# Fitting a nanobody to a strand and helix of Hcp

How can a binder cover greasy side chains without stranding the charges beside them? The site studied here, on the type VI secretion system tube protein Hcp of Escherichia coli, posed that problem: phenylalanines and leucines lay among acidic and basic residues, along strands and a neighboring helix.

Target sequence: MGNRWQSGHENEIFTFSLANSITNTGLGSQLQGITFCKLIDKSTPLLINSINNNEQLFMEFDFYRINRFGRWEKYYYIQLRGAFLSAIHHQIIENQLDTETITVSYEFILCQHLIANTEFSYLVGTP

Starting nanobody: QVQLVESGGGSVQAGGSLRLSCAASGYSVSDRDTAWFRQAPGKGDERVAVIYSRDGRTNYADSVKGRFTISQDNAKNTVYLQMNSLKPEDTALYYCASLSGPFAGIRAWNWGQGTQVTVSS

The two are predicted to dock like this:
């Protein structure tokens, strides 16, 4: 029971430290796009290919934290529909981790705080 | 180009069953995770079932666990969703999605057009 679930969450948790920069770009000021930062890895050429092909995507971002009992919990969630990766910027600086910043445009966004059970959603171009 | 075409939707009475099909082209279903999502009016998309290409494991939303089964036929390059004991709250547009890449734990999916499922009481 535990290994199957922990293995999937373990990988998402590592990526979630990169996704925290997405929440710093703010939904109110970034209704036109989201930016996230991650380590350069095997996915980087695939991301460039997605940008080059203007690939339409459905994207999900899961955010985890350690709760007061020392267990990982999913507490925040972002879902993008009609999403396109629009830019990638590499940051390769001596004595720092090699990172990249990806910009995402979207037609629909849903944000949920899963512990507080609150949410926001928006379809771009609606009144 | 990756394409996903859903079929098998329709109207059914509560307690009934439907089997949805997702025909994939442009890639092999054995190479990517596949999920079924549903969208009800006024709600965001809910991931109801996933089959992982790595090991064939499945995962389900609590709302459908025990009633829905995701499966895969590699020879037909098709993924199925068997839906049993359907309830009116299962009414939604159902679509399949193919994981286009594991971007450092961020999930990005190619998606189909969807097939409507309507459950009447």
């Amino acid at each position: 029971m535990g290994n199957r679930w922990q293995s999937g969450h373990e990988n998402e948790i590592f990526t979630f430290s990169l996704a925290n920069s997405i929440t710093n770009t703010g939904l109110g000021s970034q209704l036109q796009g989201i930016t996230f930062c991650k380590l350069i890895d095997k996915s980087t050429p695939l991301l460039i290919n997605s940008i080059n092909n203007n690939e339409q995507l459905f994207m999900e971002f899961d955010f985890y934290r350690i709760n007061r009992f020392g267990r990982w919990e999913k507490y925040y969630y972002i879902q993008l529909r009609g999403a396109f990766l629009s830019a990638i910027h590499h940051q390769i600086i001596e004595n720092q981790l090699d990172t990249e910043t990806i910009t995402v445009s979207y037609e629909f966004i849903l944000c949920q705080h899963l512990i507080a059970n609150t949410e926001f959603s928006y379809l771009v171009g609606t009144p | 180009q990756v394409q996903l075409v859903e079929s098998g939707g329709g109207s059914v009475q509560a307690g009934g069953s439907l089997r949805l099909s997702c025909a994939a082209s442009g890639y092999s279903v054995s190479d990517r995770d596949t999920a079924w999502f549903r969208q009800a009016p006024g709600k965001g998309d809910e991931r109801v079932a996933v089959i992982y290409s790595r090991d064939g494991r499945t995962n389900y939303a609590d709302s459908v666990k025990g009633r829905f089964t995701i499966s895969q036929d590699n020879a037909k390059n098709t993924v199925y969703l068997q839906m049993n004991s359907l309830k009116p709250e299962d009414t939604a547009l159902y679509y399949c999605a193919s994981l286009s890449g594991p971007f450092a734990g961020i999930r990005a999916w190619n998606w189909g057009q969807g097939t409507q499922v309507t459950v009447s009481s």

Each reported effect rested on how a structure prediction model scored the interface, so structures and outcomes alike were computed, not measured. Numbering ran sequentially along each chain, without an antibody scheme.

At the start, the binder's CDR3 loop paired its backbone with target Phe58 and Glu60, while framework residues Asp45 and Arg47 formed salt bridges with target Arg81 and Glu60, respectively. Each step made replacements in the binder and was compared with the best design so far, the template.

## Step 1: R57W, S100R and P102H

Binder Arg57 lay near the like charge of target Arg4, Ser100 grazed target Glu55 and Leu57, and Pro102 brushed target Ser43. The variant was inferior by the score and was dropped. It could not be placed confidently on the target, so contacts offered no explanation.

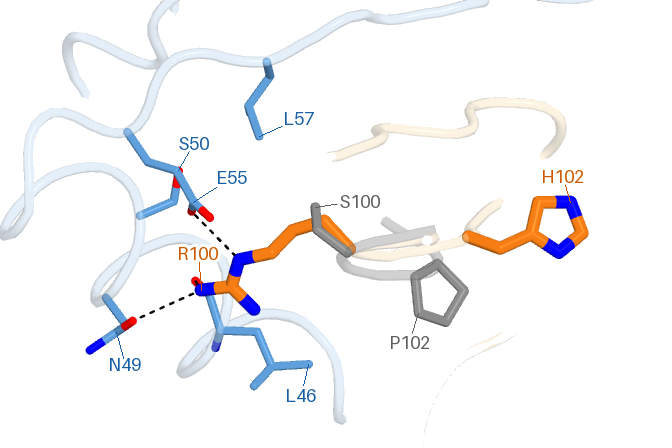
S100R and P102H near target Leu46, Glu55 and Leu57, with old side chains gray, new ones orange and target residues blue. Each close-up shows one of several predicted models, with close polar atoms joined by dashes; some don't hold up in repeat predictions, and the text doesn't count them.

## Step 2: R54P

Arg54, in the binder's CDR2, had no steady partner. Predicted affinity was essentially unchanged, and the template stayed. Proline found no partner either, suggesting that this position contributed little.

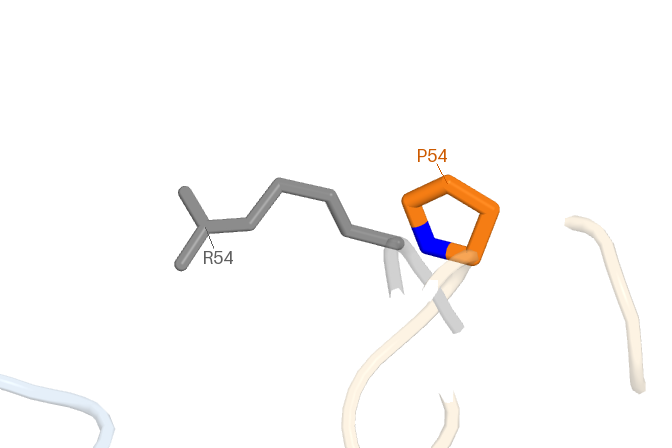
R54P, with the old binder laid onto the new pose and no target residue close enough to draw.

## Step 3: A104G

Binder Ala104 packed against target Thr15. The replacement was predicted to boost binding and entered the template. Glycine only skimmed target Gln6 and Phe14, so added packing did not explain the gain. Lacking a side chain, it may have let the loop turn more comfortably.

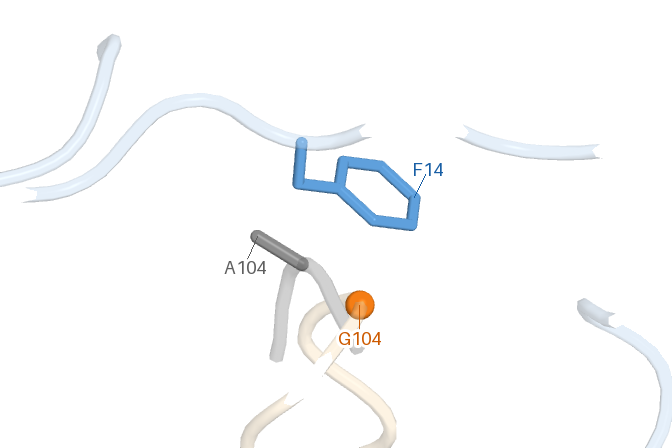
A104G beside target Phe14, with the old binder laid onto the new pose.

## Step 4: D33T, R54I and G105D

Binder Asp33 had no lasting contact, Arg54 now grazed target Gly8, and Gly105 made a backbone hydrogen bond with target Asp62. The score hardly moved, and the template was retained. Thr33 and binder Trp109 reached target Trp5, Ile54 had no steady partner, and Asp105 kept the backbone bond while touching target Tyr64. Perhaps placing an acid near target Asp62 offset the extra packing.

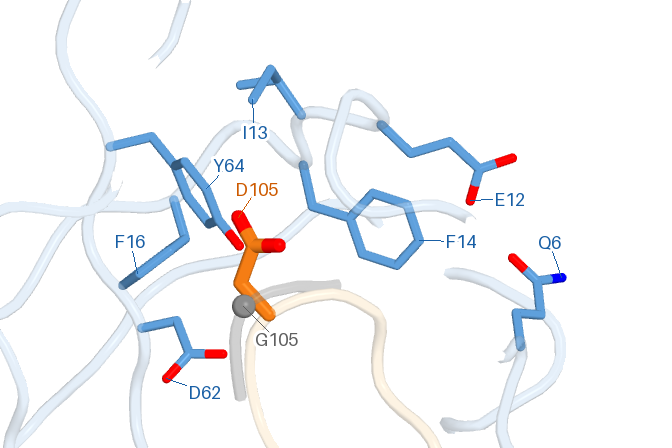
G105D near target Glu12, Asp62 and Tyr64.

## Step 5: T34S, S100L and G101A

Binder Ser100 lightly touched target Leu57, while Thr34 and Gly101 made no steady contacts. Predicted affinity rose, and all three replacements were carried forward.

Leu100 packed against target Leu57, Ala101 brushed target Ser43 and Leu47, and Ser34 stayed out of contact. The pose shifted: binder Phe103 gained target Phe36 and Lys38, and binder Ile106 traded target Phe16 for Thr15. Covering leucine with leucine, which shelters both from water, was a plausible benefit, though no replacement was tested alone.

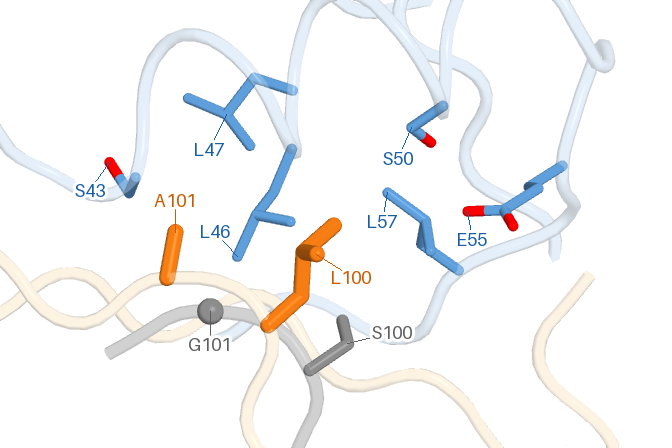
S100L and G101A near target Ser43, Leu46, Leu47 and Leu57.

## Step 6: A101D

Binder Ala101 sat at the edge of target Ser43 and Leu47. Aspartate was predicted to destabilize the complex and was not kept. It hydrogen-bonded to Ser43, but binder Phe103 lost target Phe36 and Ile106 lost target Thr15. One new bond probably could not repay that packing and the cost of drawing a charge out of water beside a leucine.

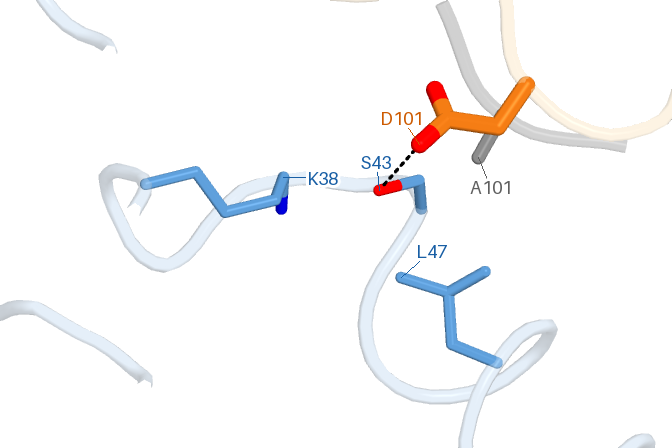
A101D with target Lys38, Ser43 and Leu47.

## Step 7: W109N

Binder Trp109 paired its backbone with target Phe58, packed against that residue and hydrogen-bonded to target Glu60. Predicted affinity fell sharply, so tryptophan remained.

Asparagine preserved only the backbone bond. The pose moved, binder Phe37 lost target Phe58 and Glu60, and Asp45 also lost Phe58. New salt bridges, from binder Arg32 to target Glu55 and binder Asp33 to target Lys42, did not compensate. A large ring here seemed to brace the framework contacts as well as its own.

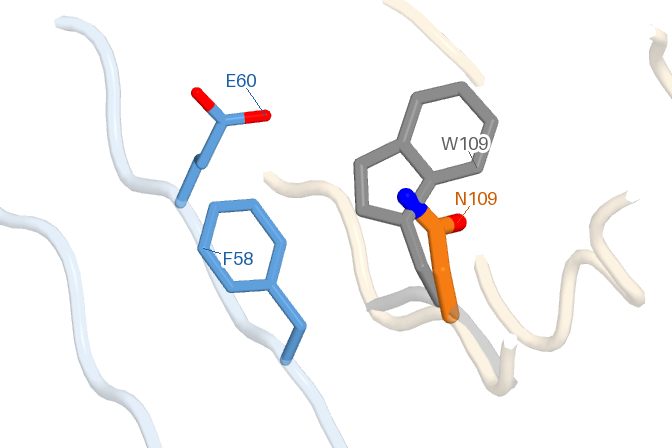
W109N beside target Phe58 and Glu60.

## Step 8: G104Q, G105K and N110S

The backbones of binder Gly104 and Gly105 bonded to target Thr15 and Asp62, respectively, and Asn110 hydrogen-bonded to target Glu55. This combination was far inferior by the score and was set aside.

Gln104 spread over target Trp5 and Glu12 through Phe14, Lys105 added packing on target Asp62 and Tyr64, and Ser110 kept the Glu55 bond. Binder Trp111 lost target Leu57. So much new contact explained the result poorly; replacing both glycines may have strained the loop.

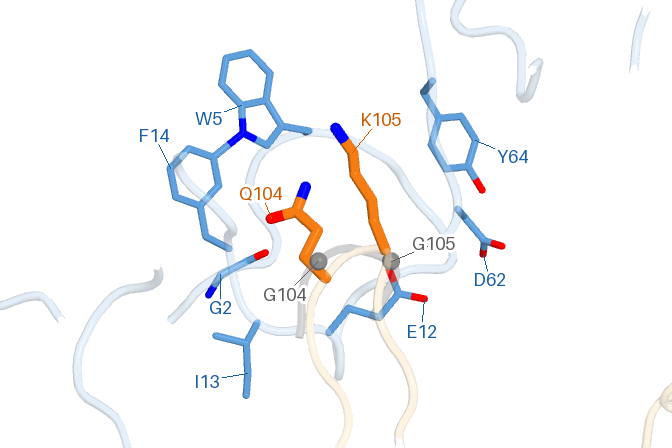
G104Q and G105K among target Trp5, Glu12, Phe14, Asp62 and Tyr64.

## Step 9: F103Y, R107I and N110Q

Binder Phe103 rested on target Phe36, Lys38 and Leu47, Arg107 formed salt bridges with target Glu60 and Asp62, and Asn110 bonded to target Glu55. The replacements were predicted to diminish binding greatly, and the template stood.

In a shifted pose, Tyr103 moved to target His9 and Lys42, while Gln110 still held Glu55. Ile107 retained a backbone bond to Glu60 but could not pair with either charge, a likely contributor to the loss.

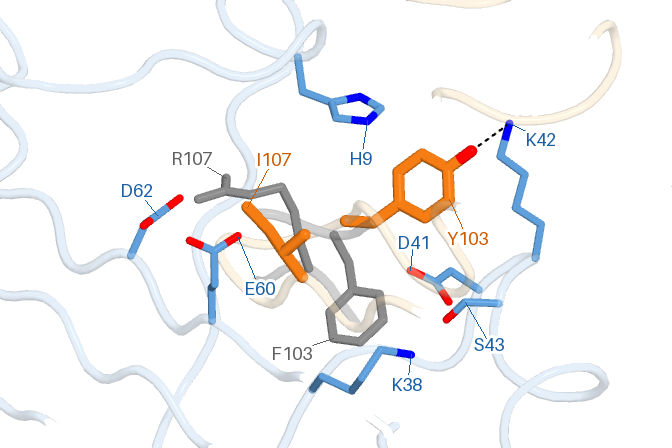
R107I and F103Y with target His9, Lys42, Glu60 and Asp62.

## Step 10: L100F, G104E and G105A

Binder Leu100 lay against target Leu57, and the two glycines made their backbone bonds to target Thr15 and Asp62. Predicted affinity was lower, and none of the three was adopted.

Phe100 covered more, adding target Leu46, Leu47 and Ser50, and Ala105 maintained the Asp62 bond. Glu104 had no steady contact, however, and binder Ile106 left Thr15. Disturbance of the glycine pair could have outweighed any benefit from the ring.

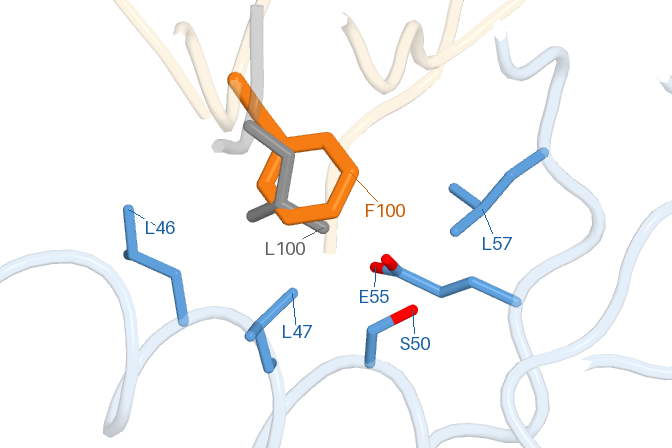
L100F among target Leu46, Leu47, Ser50 and Leu57.

## Step 11: P102K, F103Q and W109Y

Binder Pro102 had no steady partner, Phe103 packed against target Phe36, Lys38 and Leu47, and Trp109 engaged target Phe58 and Glu60. The variant was superior by the score and became the template.

Lys102 only grazed target Asp41. Gln103 packed along target Lys38 and Leu39, hydrogen-bonding to Asp41 and the Leu39 backbone. Tyr109 preserved the tryptophan's interactions and added packing on Glu60, while binder Ile106 returned from target Thr15 to Phe16. An amide may have suited this polar rim, but the credit belonged to the set.

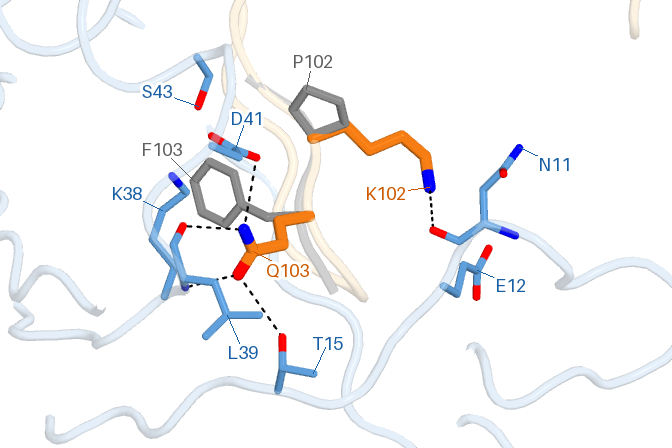
F103Q and P102K near target Lys38, Leu39 and Asp41.

## Step 12: G105R, A108G and Y109W

Binder Gly105 paired with the backbone of target Asp62, Ala108 packed against target Met59, and Tyr109 held target Phe58 and Glu60. The changes were predicted to destabilize the complex severely and were discarded.

Arg105 gained a salt bridge to target Glu12, but Gly108 scarcely reached Met59. Binder Gln103 lost its bond to target Asp41, and Trp111 lost its bond to target Gln56 and its packing on Leu57. Since Trp109 had served in earlier templates, the added bulk at 105 or the missing methyl at 108 seemed likelier causes.

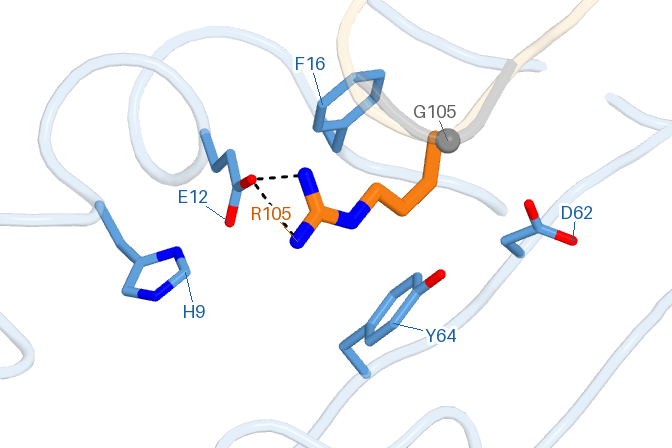
G105R near target Glu12, Asp62 and Tyr64.

## Step 13: R107K

Binder Arg107 bridged target Glu60 and Asp62 and paired with the Glu60 backbone. Predicted affinity stayed about level, and arginine was retained. Lysine kept the backbone bond and the Asp62 salt bridge but gave up the other, suggesting that positive charge mattered more than arginine's particular shape.

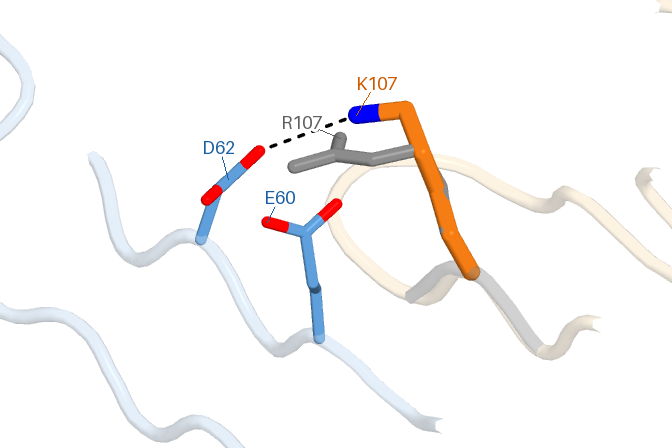
R107K beside target Glu60 and Asp62.

## Step 14: G104R, I106L and R107Y

Binder Gly104 now lacked a steady contact, Ile106 nestled among target Phe16, Phe36 and Phe61, and Arg107 paired with target Glu60 and Asp62. Predicted affinity was much lower, leaving the template in place.

Arg104 bonded to target His9 and Glu12, and Leu106 kept the phenylalanines while adding target Lys38. Tyr107 surrendered the salt bridges. That loss, perhaps together with strain at 104, offered a likely explanation.

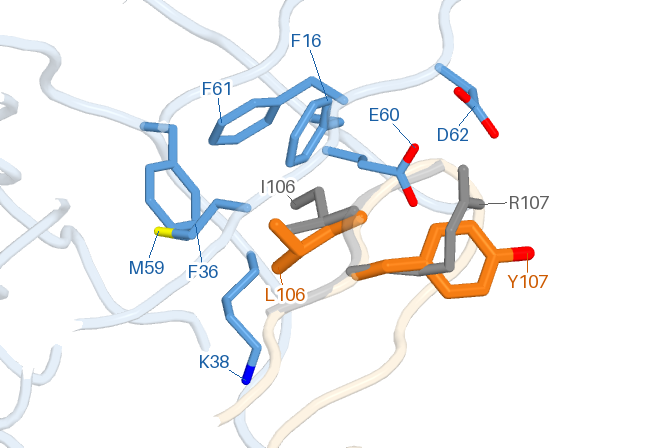
I106L and R107Y with target Phe16, Phe36, Glu60, Phe61 and Asp62.

## Step 15: I106L, R107P and Y109H

Binder Ile106 touched target Phe16, Phe36 and Phe61, while Arg107 and Tyr109 paired with the target backbone at Glu60 and Phe58. The variant was markedly inferior by the score and was not pursued. No reliable pose emerged, so any reason was conjecture, but proline lacks both the charge and the backbone NH that arginine could offer.

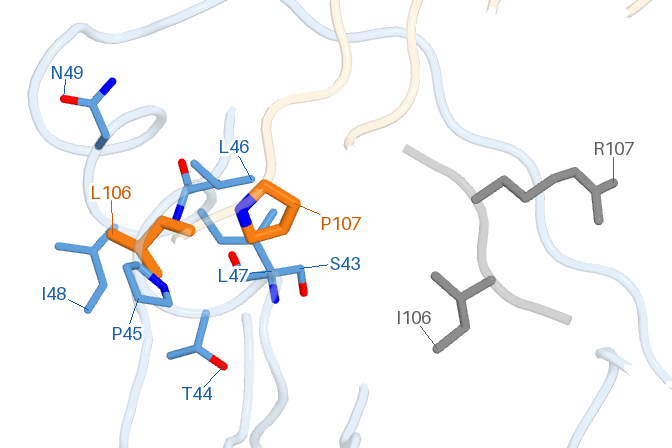
R107P and I106L, with the variant laid onto the earlier design's pose and target Ser43 through Asn49 drawn.

## Step 16: L100Y, A101P and G104N

Binder Leu100 packed against target Leu46, Leu47 and Leu57, Ala101 rested on Leu47, and Gly104 had no steady partner. Predicted affinity fell steeply, and the template was unchanged.

Tyr100 kept the leucines and bonded to target Glu55, Pro101 met target Lys42, Ser43 and Leu46, and Asn104 touched target Glu12. Binder Gln103 and Trp111 lost their bonds to the target backbone at Leu39 and Gln56. Adding a proline while removing a glycine may have distorted the loop.

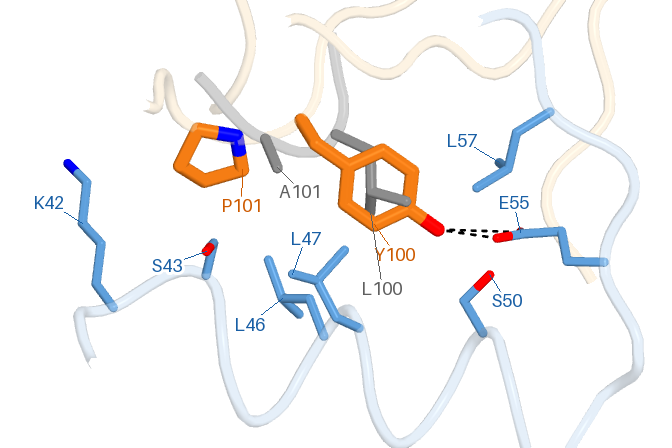
L100Y and A101P near target Lys42, Ser43, Leu46, Glu55 and Leu57.

## Step 17: N110A

Binder Asn110 hydrogen-bonded to target Glu55. Alanine was predicted to diminish binding and was rejected. It merely brushed target Leu57, and binder Trp111 lost its bond to the target Gln56 backbone. The polar link probably helped seat the adjacent tryptophan.

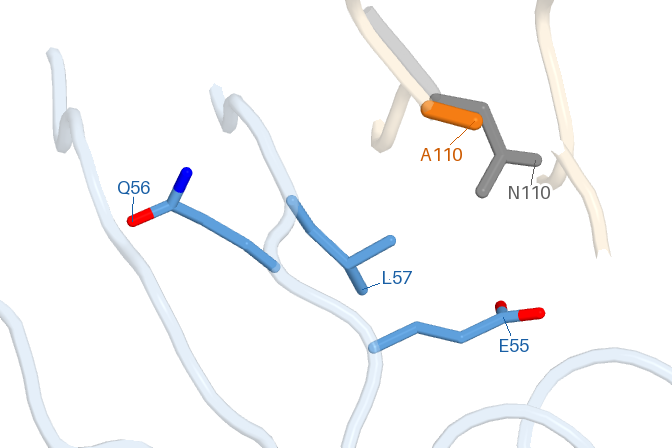
N110A beside target Glu55, Gln56 and Leu57.

## The resulting design and the target's preferences

The best design came from step 11 and carried T34S, S100L, G101A, P102K, F103Q, A104G and W109Y. It was far superior to the start by the score, with a confidently predicted interface.

Final nanobody: QVQLVESGGGSVQAGGSLRLSCAASGYSVSDRDSAWFRQAPGKGDERVAVIYSRDGRTNYADSVKGRFTISQDNAKNTVYLQMNSLKPEDTALYYCASLLAKQGGIRAYNWGQGTQVTVSS

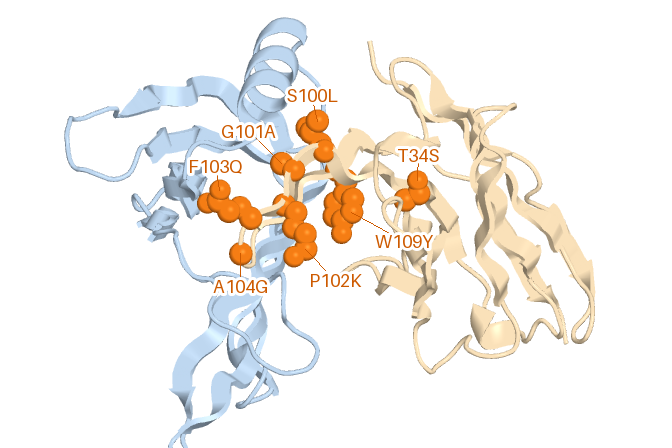
The whole final complex, with the target pale blue, the binder pale orange and side chains that differ from the start as orange spheres.

The predictions favored backbone pairing of binder positions 105, 107 and 109 with target Asp62, Glu60 and Phe58. Along that strand, they favored a positive charge at 107, tyrosine or tryptophan at 109, and a hydrogen-bonding side chain at 110 facing target Glu55. Binder Phe37, Asp45, Arg47 and Trp111 supplied framework contacts but were never varied.

The preferred design also placed nonpolar Leu100 and Ala101 against the target's leucines, Ile106 among its phenylalanines, Ala108 on target Met59 and polar Gln103 beside target Asp41, although these choices were not individually isolated. Glycine was favored at 104.

Single replacements argued against aspartate at 101, asparagine at 109 and alanine at 110. Combined ones cautioned, less directly, against larger residues at 104 and uncharged ones at 107. Throughout, the predictions favored preserving the loop's fit over collecting extra contacts at its edges.